The starting design was a 93-residue helical minibinder, set against a mutator-type transposase from Bacillales, or possibly one domain of it.

Target: MNDIFVKSLYESIVKENLQLYKDLYETTNVTSKTDDYWKKAIGFYDSLTDENKDTLMKIIEQTMIDTISNMLGVIDGSSTLKDCSLEPKLLLDSIDTEGELQDSFLEFIEERDSNS

Starting binder: GSEKEIKKYVKEALETAEKILESKGISESLRRQIKKLQRILNETGGDLKLARKAARRIEKIFKMNHSDKSLSQRVLAYLQELIDIAEELFKIN

Co-folded model of the target and the binder:
């Protein structure tokens, strides 16, 4: 159950969003009506070499992985939030995840990396 | 064999983890992370899958804490000892 959940988190959030960002940066046409943030972001991306574009996508992917991993640590009770005394507990279909979500996610990521 | 080598590194990791817990000025987050590591290590015996779980936990602890300027040099050294042990555990087949 925990293994299915963390795999699905990776697939639906990390992998899908990484592809979304790749498509966004590769295909967006900047116009005078484009938001200032996106004008700067697309301009920066277009100025990169292909090698640096690949590196940027790896940085984005690792940032998403680390963010999810840290959130799972908080949910598990393995990490705390500043100025927050709340104690989270996640149930999947009313079943306790037993504070194992972060470790299950880390295992999944290691297995993915070992298989590449 | 590898079971004996795993038990050696697990023992070393448990000793270092206890030194971190006895140290002054560690955050509640670091304390919880180290206690979780101790539970994994105590369950490991000579099992490679559990040893790798412990090694991944060590890597995460190190990544989250090694740049924390509020930690003493002694605690940082203990974290380095743990990451060195994790590297050895990852080398075992």
């Amino acid at each position: 159950m925990n293994d299915i959940f963390v795999k699905s988190l990776y697939e639906s959030i990390v992998k899908e969003n990484l592809q979304l960002y790749k498509d966004l940066y590769e295909t967006t046409n900047v116009t005078s009506k484009t938001d200032d943030y996106w004008k700067k972001a697309i301009g920066f991306y277009d100025s990169l070499t292909d090698e640096n574009k690949d590196t940027l996508m790896k940085i984005i992917e690792q940032t998403m992985i680390d963010t999810i991993s840290n959130m799972l640590g908080v949910i598990d009770g393995s990490s705390t939030l500043k100025d927050c005394s709340l104690e989270p507990k996640l149930l999947l279909d009313s079943i306790d995840t037993e504070g194992e979500l972060q470790d299950s996610f880390l295992e999944f990521i290691e297995e993915r990396d070992s298989n590449s | 064999g590898s079971e004996k080598e795993i038990k050696k590194y697990v023992k070393e990791a448990l000793e270092t983890a206890e030194k971190i817990l006895e140290s002054k000025g560690i955050s509640e987050s670091l304390r919880r992370q180290i206690k979780k590591l101790q539970r994994i290590l105590n369950e490991t015996g000579g099992d490679l899958k559990l040893a790798r779980k412990a090694a991944r936990r060590i890597e995460k602890i190190f990544k989250m804490n090694h740049s924390d300027k509020s930690l003493s040099q002694r605690v940082l050294a203990y974290l380095q000892e743990l990451i060195d042990i994790a590297e050895e555990l990852f080398k075992i087949n």

All structures and binding effects here were computed, and none was tested by experiment.

The binder's second helix lay along target loops, with its S29 at the target's T80 and its R32 reaching the target's G77 and E87. Its K36 met the target's G99, E100 and D103. From the third helix, binder residues K53, R56, R57, K60 and K63 faced a helical, acid-rich surface. Each candidate below made one substitution in the running best.

## Candidate 1: S29Q

What S to Q at position 29 did, basically, was sharply reduce predicted binding. The serine had hydrogen-bonded to both the backbone and side chain of the target's T80. The variant could not be placed reliably, but glutamine may have been too long for that close fit.

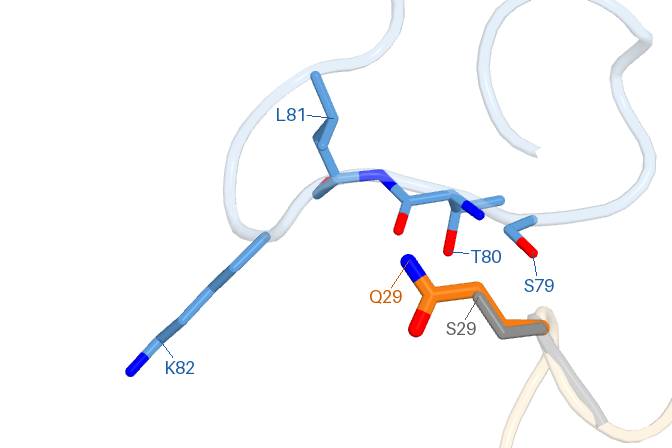
S29Q overlaid on the earlier design's pose, with the old side chain gray, the new one orange and target residues S79, T80, L81 and K82 blue. Throughout, dashed lines are the polar contacts of just the one model drawn; only those that persist from model to model count as bonds in the text.

## Candidate 2: K60Y

Given K to Y at position 60, modeled binding rose. Lysine had hydrogen-bonded to the target's S69 and N70 and rested against its Q102 and L106. Tyrosine kept the N70 bond and both leaned on and hydrogen-bonded to Q102, suggesting that a ring with a polar tip suited this spot. This became the running best.

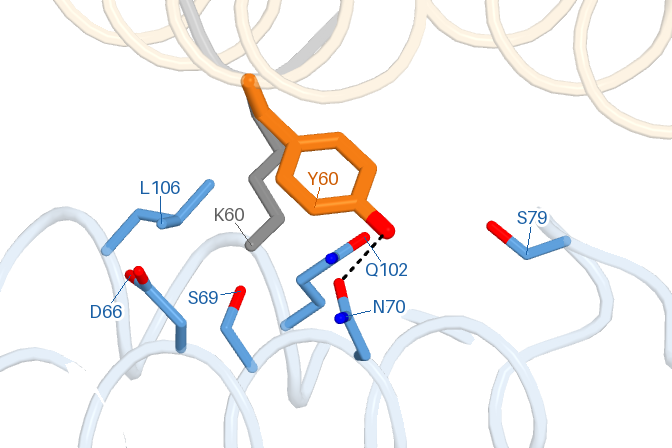
K60Y among target residues D66, S69, N70, S79, Q102 and L106.

## Candidate 3: R57Y

With R to Y at position 57, the binder was predicted to grip less tightly. Arginine had supplied a hydrogen bond to the target's Q102 and a salt bridge to its D103, whereas uncharged tyrosine only grazed them. The binder's K36 also traded a bridge with target E100 for one with D76.

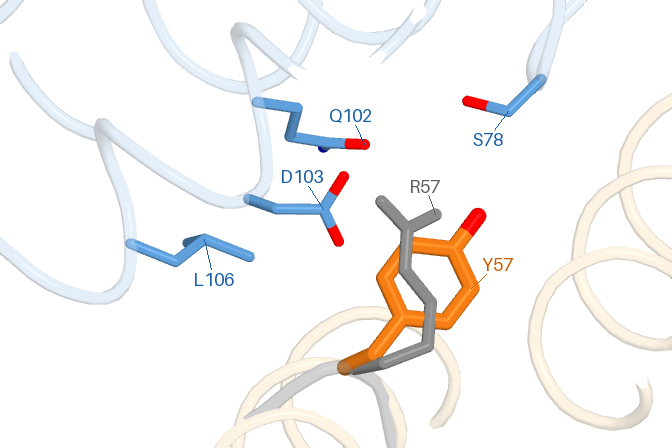
R57Y beside target residues S78, Q102, D103 and L106.

## Candidate 4: R56P

For R to P at position 56, the modeled interface bound worse. Arginine had lain against the target's L106, E107 and E110, forming a salt bridge with the last. Proline still touched L106 and E110 but lost the bridge, and the binder's E59 now sat near the like-charged E110. Proline may also have strained the helix.

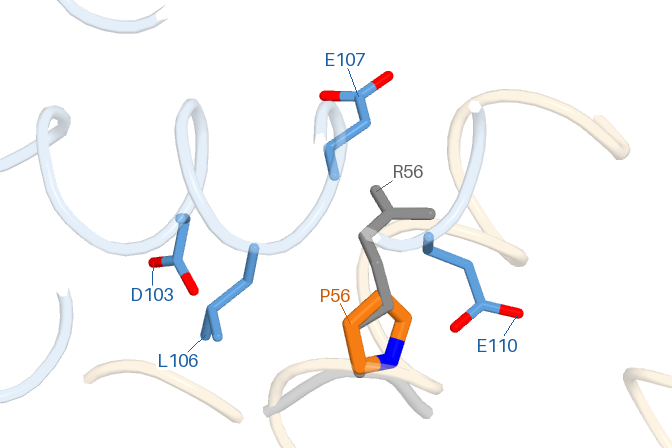
R56P with target residues D103, L106, E107 and E110.

## Candidate 5: R56M

R to M at position 56 brought a loss in computed affinity. No dependable bound arrangement emerged, so the new contacts were unknown. Methionine, though long, had no charge to replace arginine's pairing with the target's E110, which plausibly contributed.

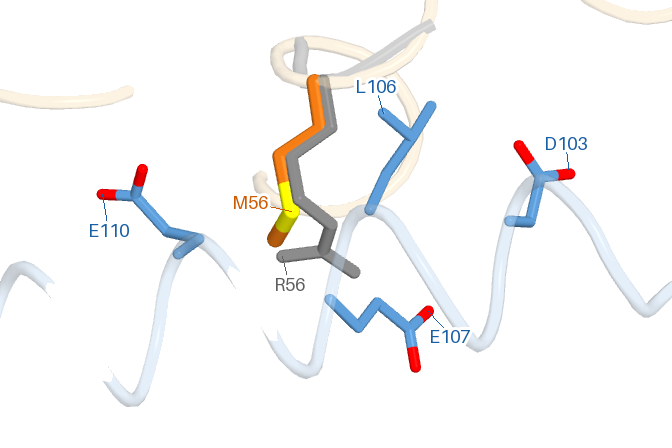
R56M near target residues D103, L106, E107 and E110.

## Candidate 6: K53Y

K to Y at position 53 was predicted to make a far looser binder than the running best. Lysine had formed a salt bridge with the target's E100 and pressed against its D103. The variant's placement was uncertain, but removing a positive charge beside those acids was a likely cost.

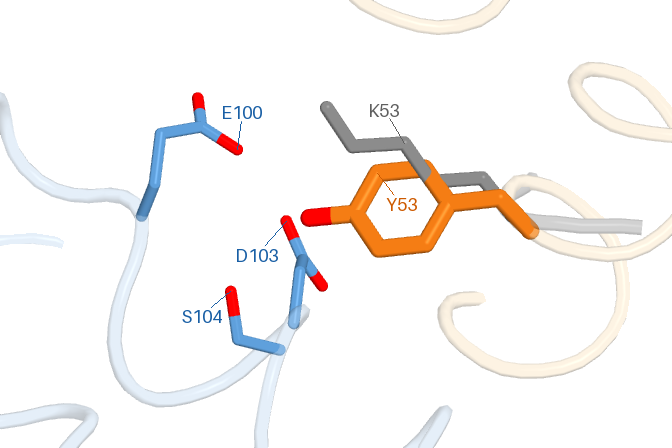
K53Y overlaid on the earlier design's pose, with target residues E100, D103 and S104.

## Candidate 7: R57G

What R to G at position 57 did was cut expected binding steeply. Glycine left no side chain to reach the target's Q102 and D103, and may have made the helix floppier too. Without a trustworthy model of this complex, the cause remained an inference.

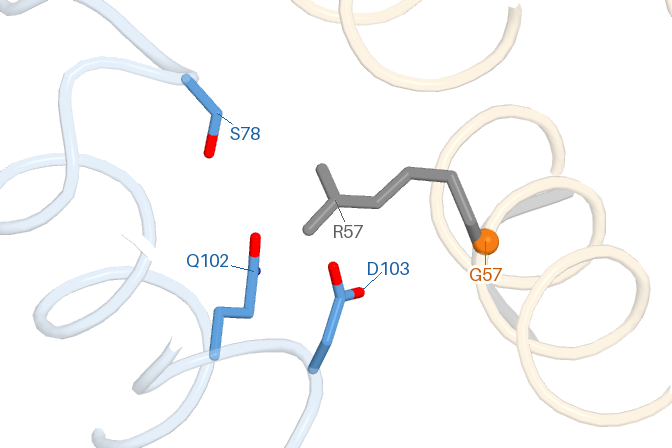
R57G overlaid on the earlier design's pose, with target residues S78, Q102 and D103.

## Candidate 8: F90R

With F to R at position 90, on the binder's fourth helix, predicted binding rose. Phenylalanine had only brushed the target's E110, while arginine formed a salt bridge with it. The binder's R56 also gained a bridge to target E107, so better charge matching probably helped. The substitution joined K60Y in the running best.

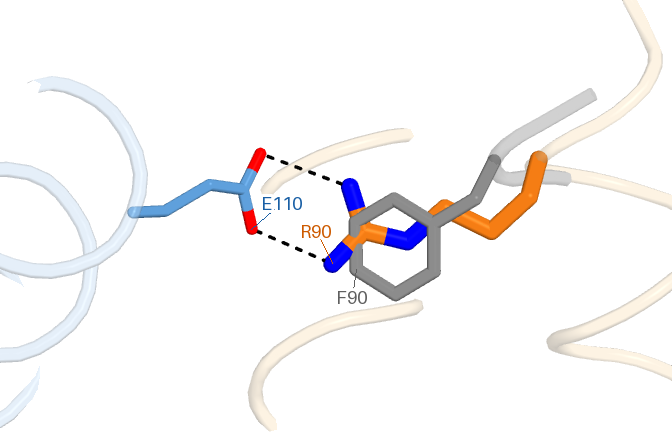
F90R next to target residue E110.

## Candidate 9: Y60G

The form with Y to G at position 60 gripped far less tightly in the model. Tyrosine's bonds to the target's N70 and Q102 vanished, and glycine made no lasting contact. Binder residues S29, R32 and Q33 also lost hydrogen bonds to the target's G77–T80 loop, hinting that the ring had steadied the wider interface.

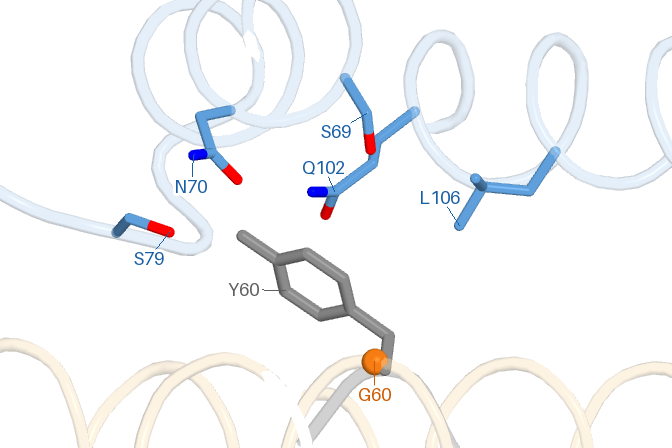
Y60G among target residues S69, N70, S79, Q102 and L106.

## Candidate 10: R32N

For R to N at position 32, the interface was predicted to bind worse. Arginine had bonded to the target's G77 backbone, lain along its S78 and T80, and paired with its E87. Asparagine, apparently too short and lacking the charge, merely skimmed S78 and T80. The binder's S29 lost its bonds to target T80 as well.

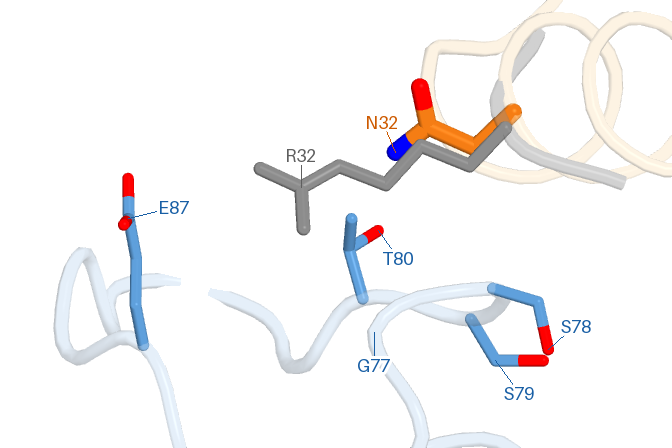
R32N with target residues G77, S78, S79, T80 and E87.

## Candidate 11: Y60S

Y to S at position 60 came out as a loss in predicted affinity. Serine scarcely reached the target, tyrosine's bonds to target N70 and Q102 were gone, and some of the second helix's hydrogen bonds broke despite new contacts nearby. A hydroxyl seemed insufficient without the ring's reach and bulk.

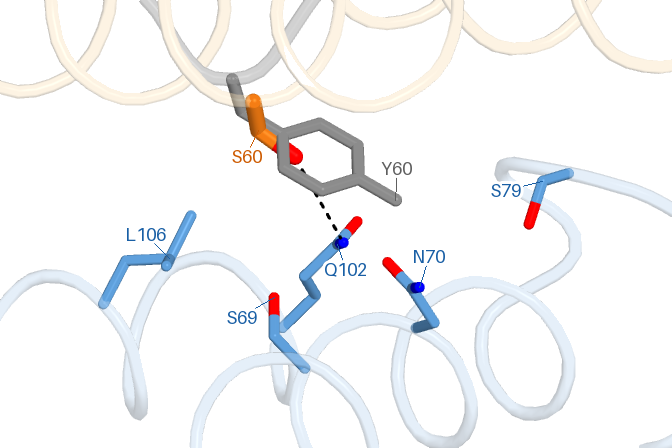
Y60S among target residues S69, N70, S79, Q102 and L106.

## Candidate 12: R57N

R to N at position 57 made the binder, as modeled, much looser than the running best. Asparagine hydrogen-bonded to the target's D103 in place of a salt bridge and missed its Q102. Although binder K53 picked up a bridge to that aspartate, binder K36 let go of target S78, G99 and E100, which may have deepened the loss.

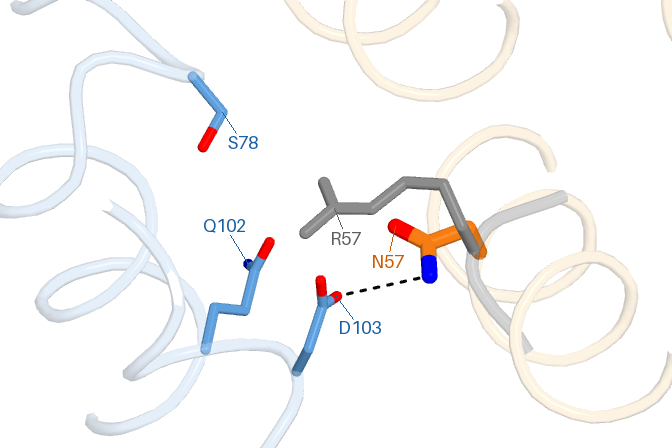
R57N beside target residues S78, Q102 and D103.

## Candidate 13: Q33N

What Q to N at position 33 did was boost predicted binding. Both residues hydrogen-bonded to the target's S79 and to its S78 backbone, but glutamine had used its own backbone for the latter. The shorter amide perhaps fitted the loop better, though so subtle a shift hardly explained the gain, and binder K36 lost touch with target S78. The substitution was carried forward.

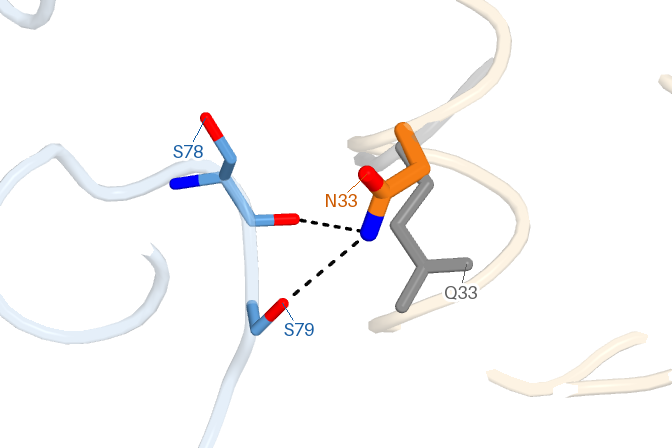
Q33N next to target residues S78 and S79.

## Candidate 14: R56M revisited

Given R to M at position 56, now alongside F90R and Q33N, computed binding dropped sharply. Arginine by this stage formed salt bridges with the target's E107 and E110. Methionine still lay against target L106 and E107 but bridged nothing, suggesting that packing alone was not enough.

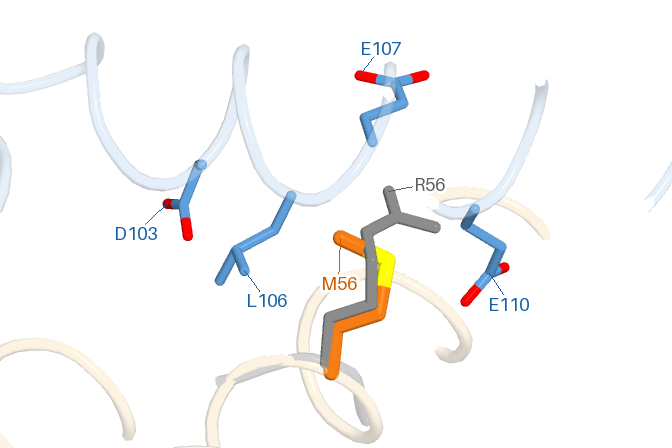
R56M with target residues D103, L106, E107 and E110.

## Candidate 15: R57K

The binder with R to K at position 57 was expected to hold on less tightly. Lysine kept the hydrogen bond to the target's Q102 but not the salt bridge to its D103. Binder K36 also lost its bridge to that aspartate, while binder R56 gained one. Arginine's broad, forked tip seemed to matter beyond its charge.

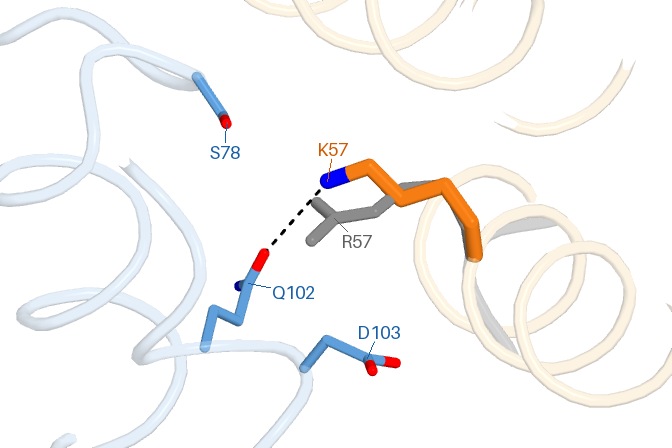
R57K beside target residues S78, Q102 and D103.

## Candidate 16: R56K

For R to K at position 56, the modeled interface bound far worse. Lysine preserved the packing against the target's L106, E107 and E110, and the bridge to E110, but lost the bridge to E107. Arginine was perhaps better at spanning both acids, although the contacts did not fully explain so large a drop.

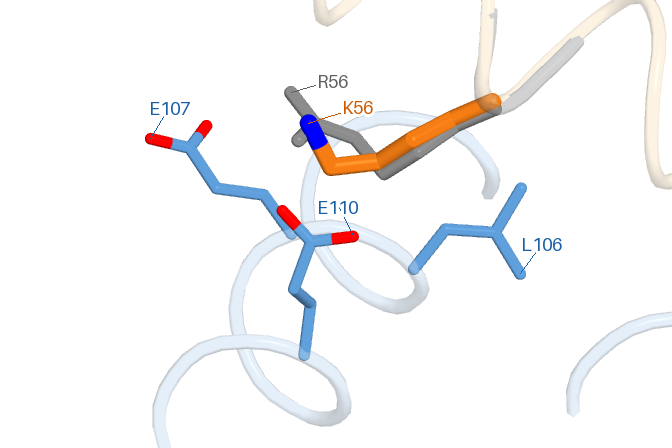
R56K with target residues L106, E107 and E110.

## What this target wants

The best design overall combined K60Y, F90R and Q33N, and was predicted to bind far better than the start, with a confidently modeled interface.

Final binder: GSEKEIKKYVKEALETAEKILESKGISESLRRNIKKLQRILNETGGDLKLARKAARRIEYIFKMNHSDKSLSQRVLAYLQELIDIAEELRKIN

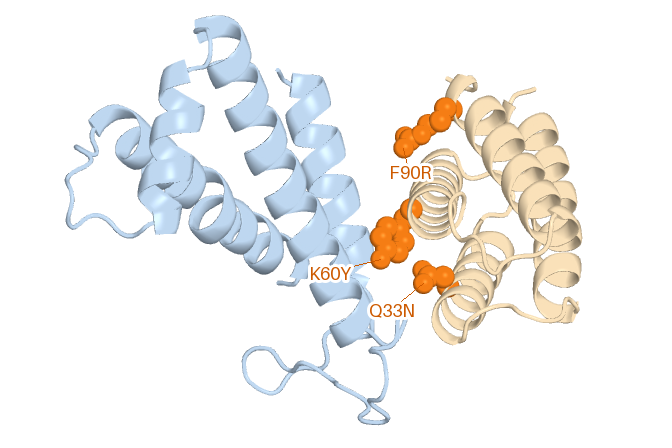
The final complex, with the target pale blue, the binder pale orange and the changed side chains N33, Y60 and R90 as orange spheres.

The predictions favored positive charge facing the target's acids: binder K53 at target E100, R57 at D103, R56 across E107 and E110, and R90 at E110. At binder positions 56 and 57, even lysine fell short of arginine. The binder's K36 and K63 also formed salt bridges but were never varied.

Along the target's G77–T80 loop, the models preferred hydrogen-bonding side chains of matched length: a small serine at binder position 29, a long arginine at 32 and a compact asparagine at 33. Position 60 did best with tyrosine, whose ring and hydroxyl engaged the target's N70 and Q102.

The things to avoid, going by these predictions, were neutral replacements for the charge-paired binder residues, small side chains at 60, a longer one at 29, and glycine or proline on the third helix's binding face.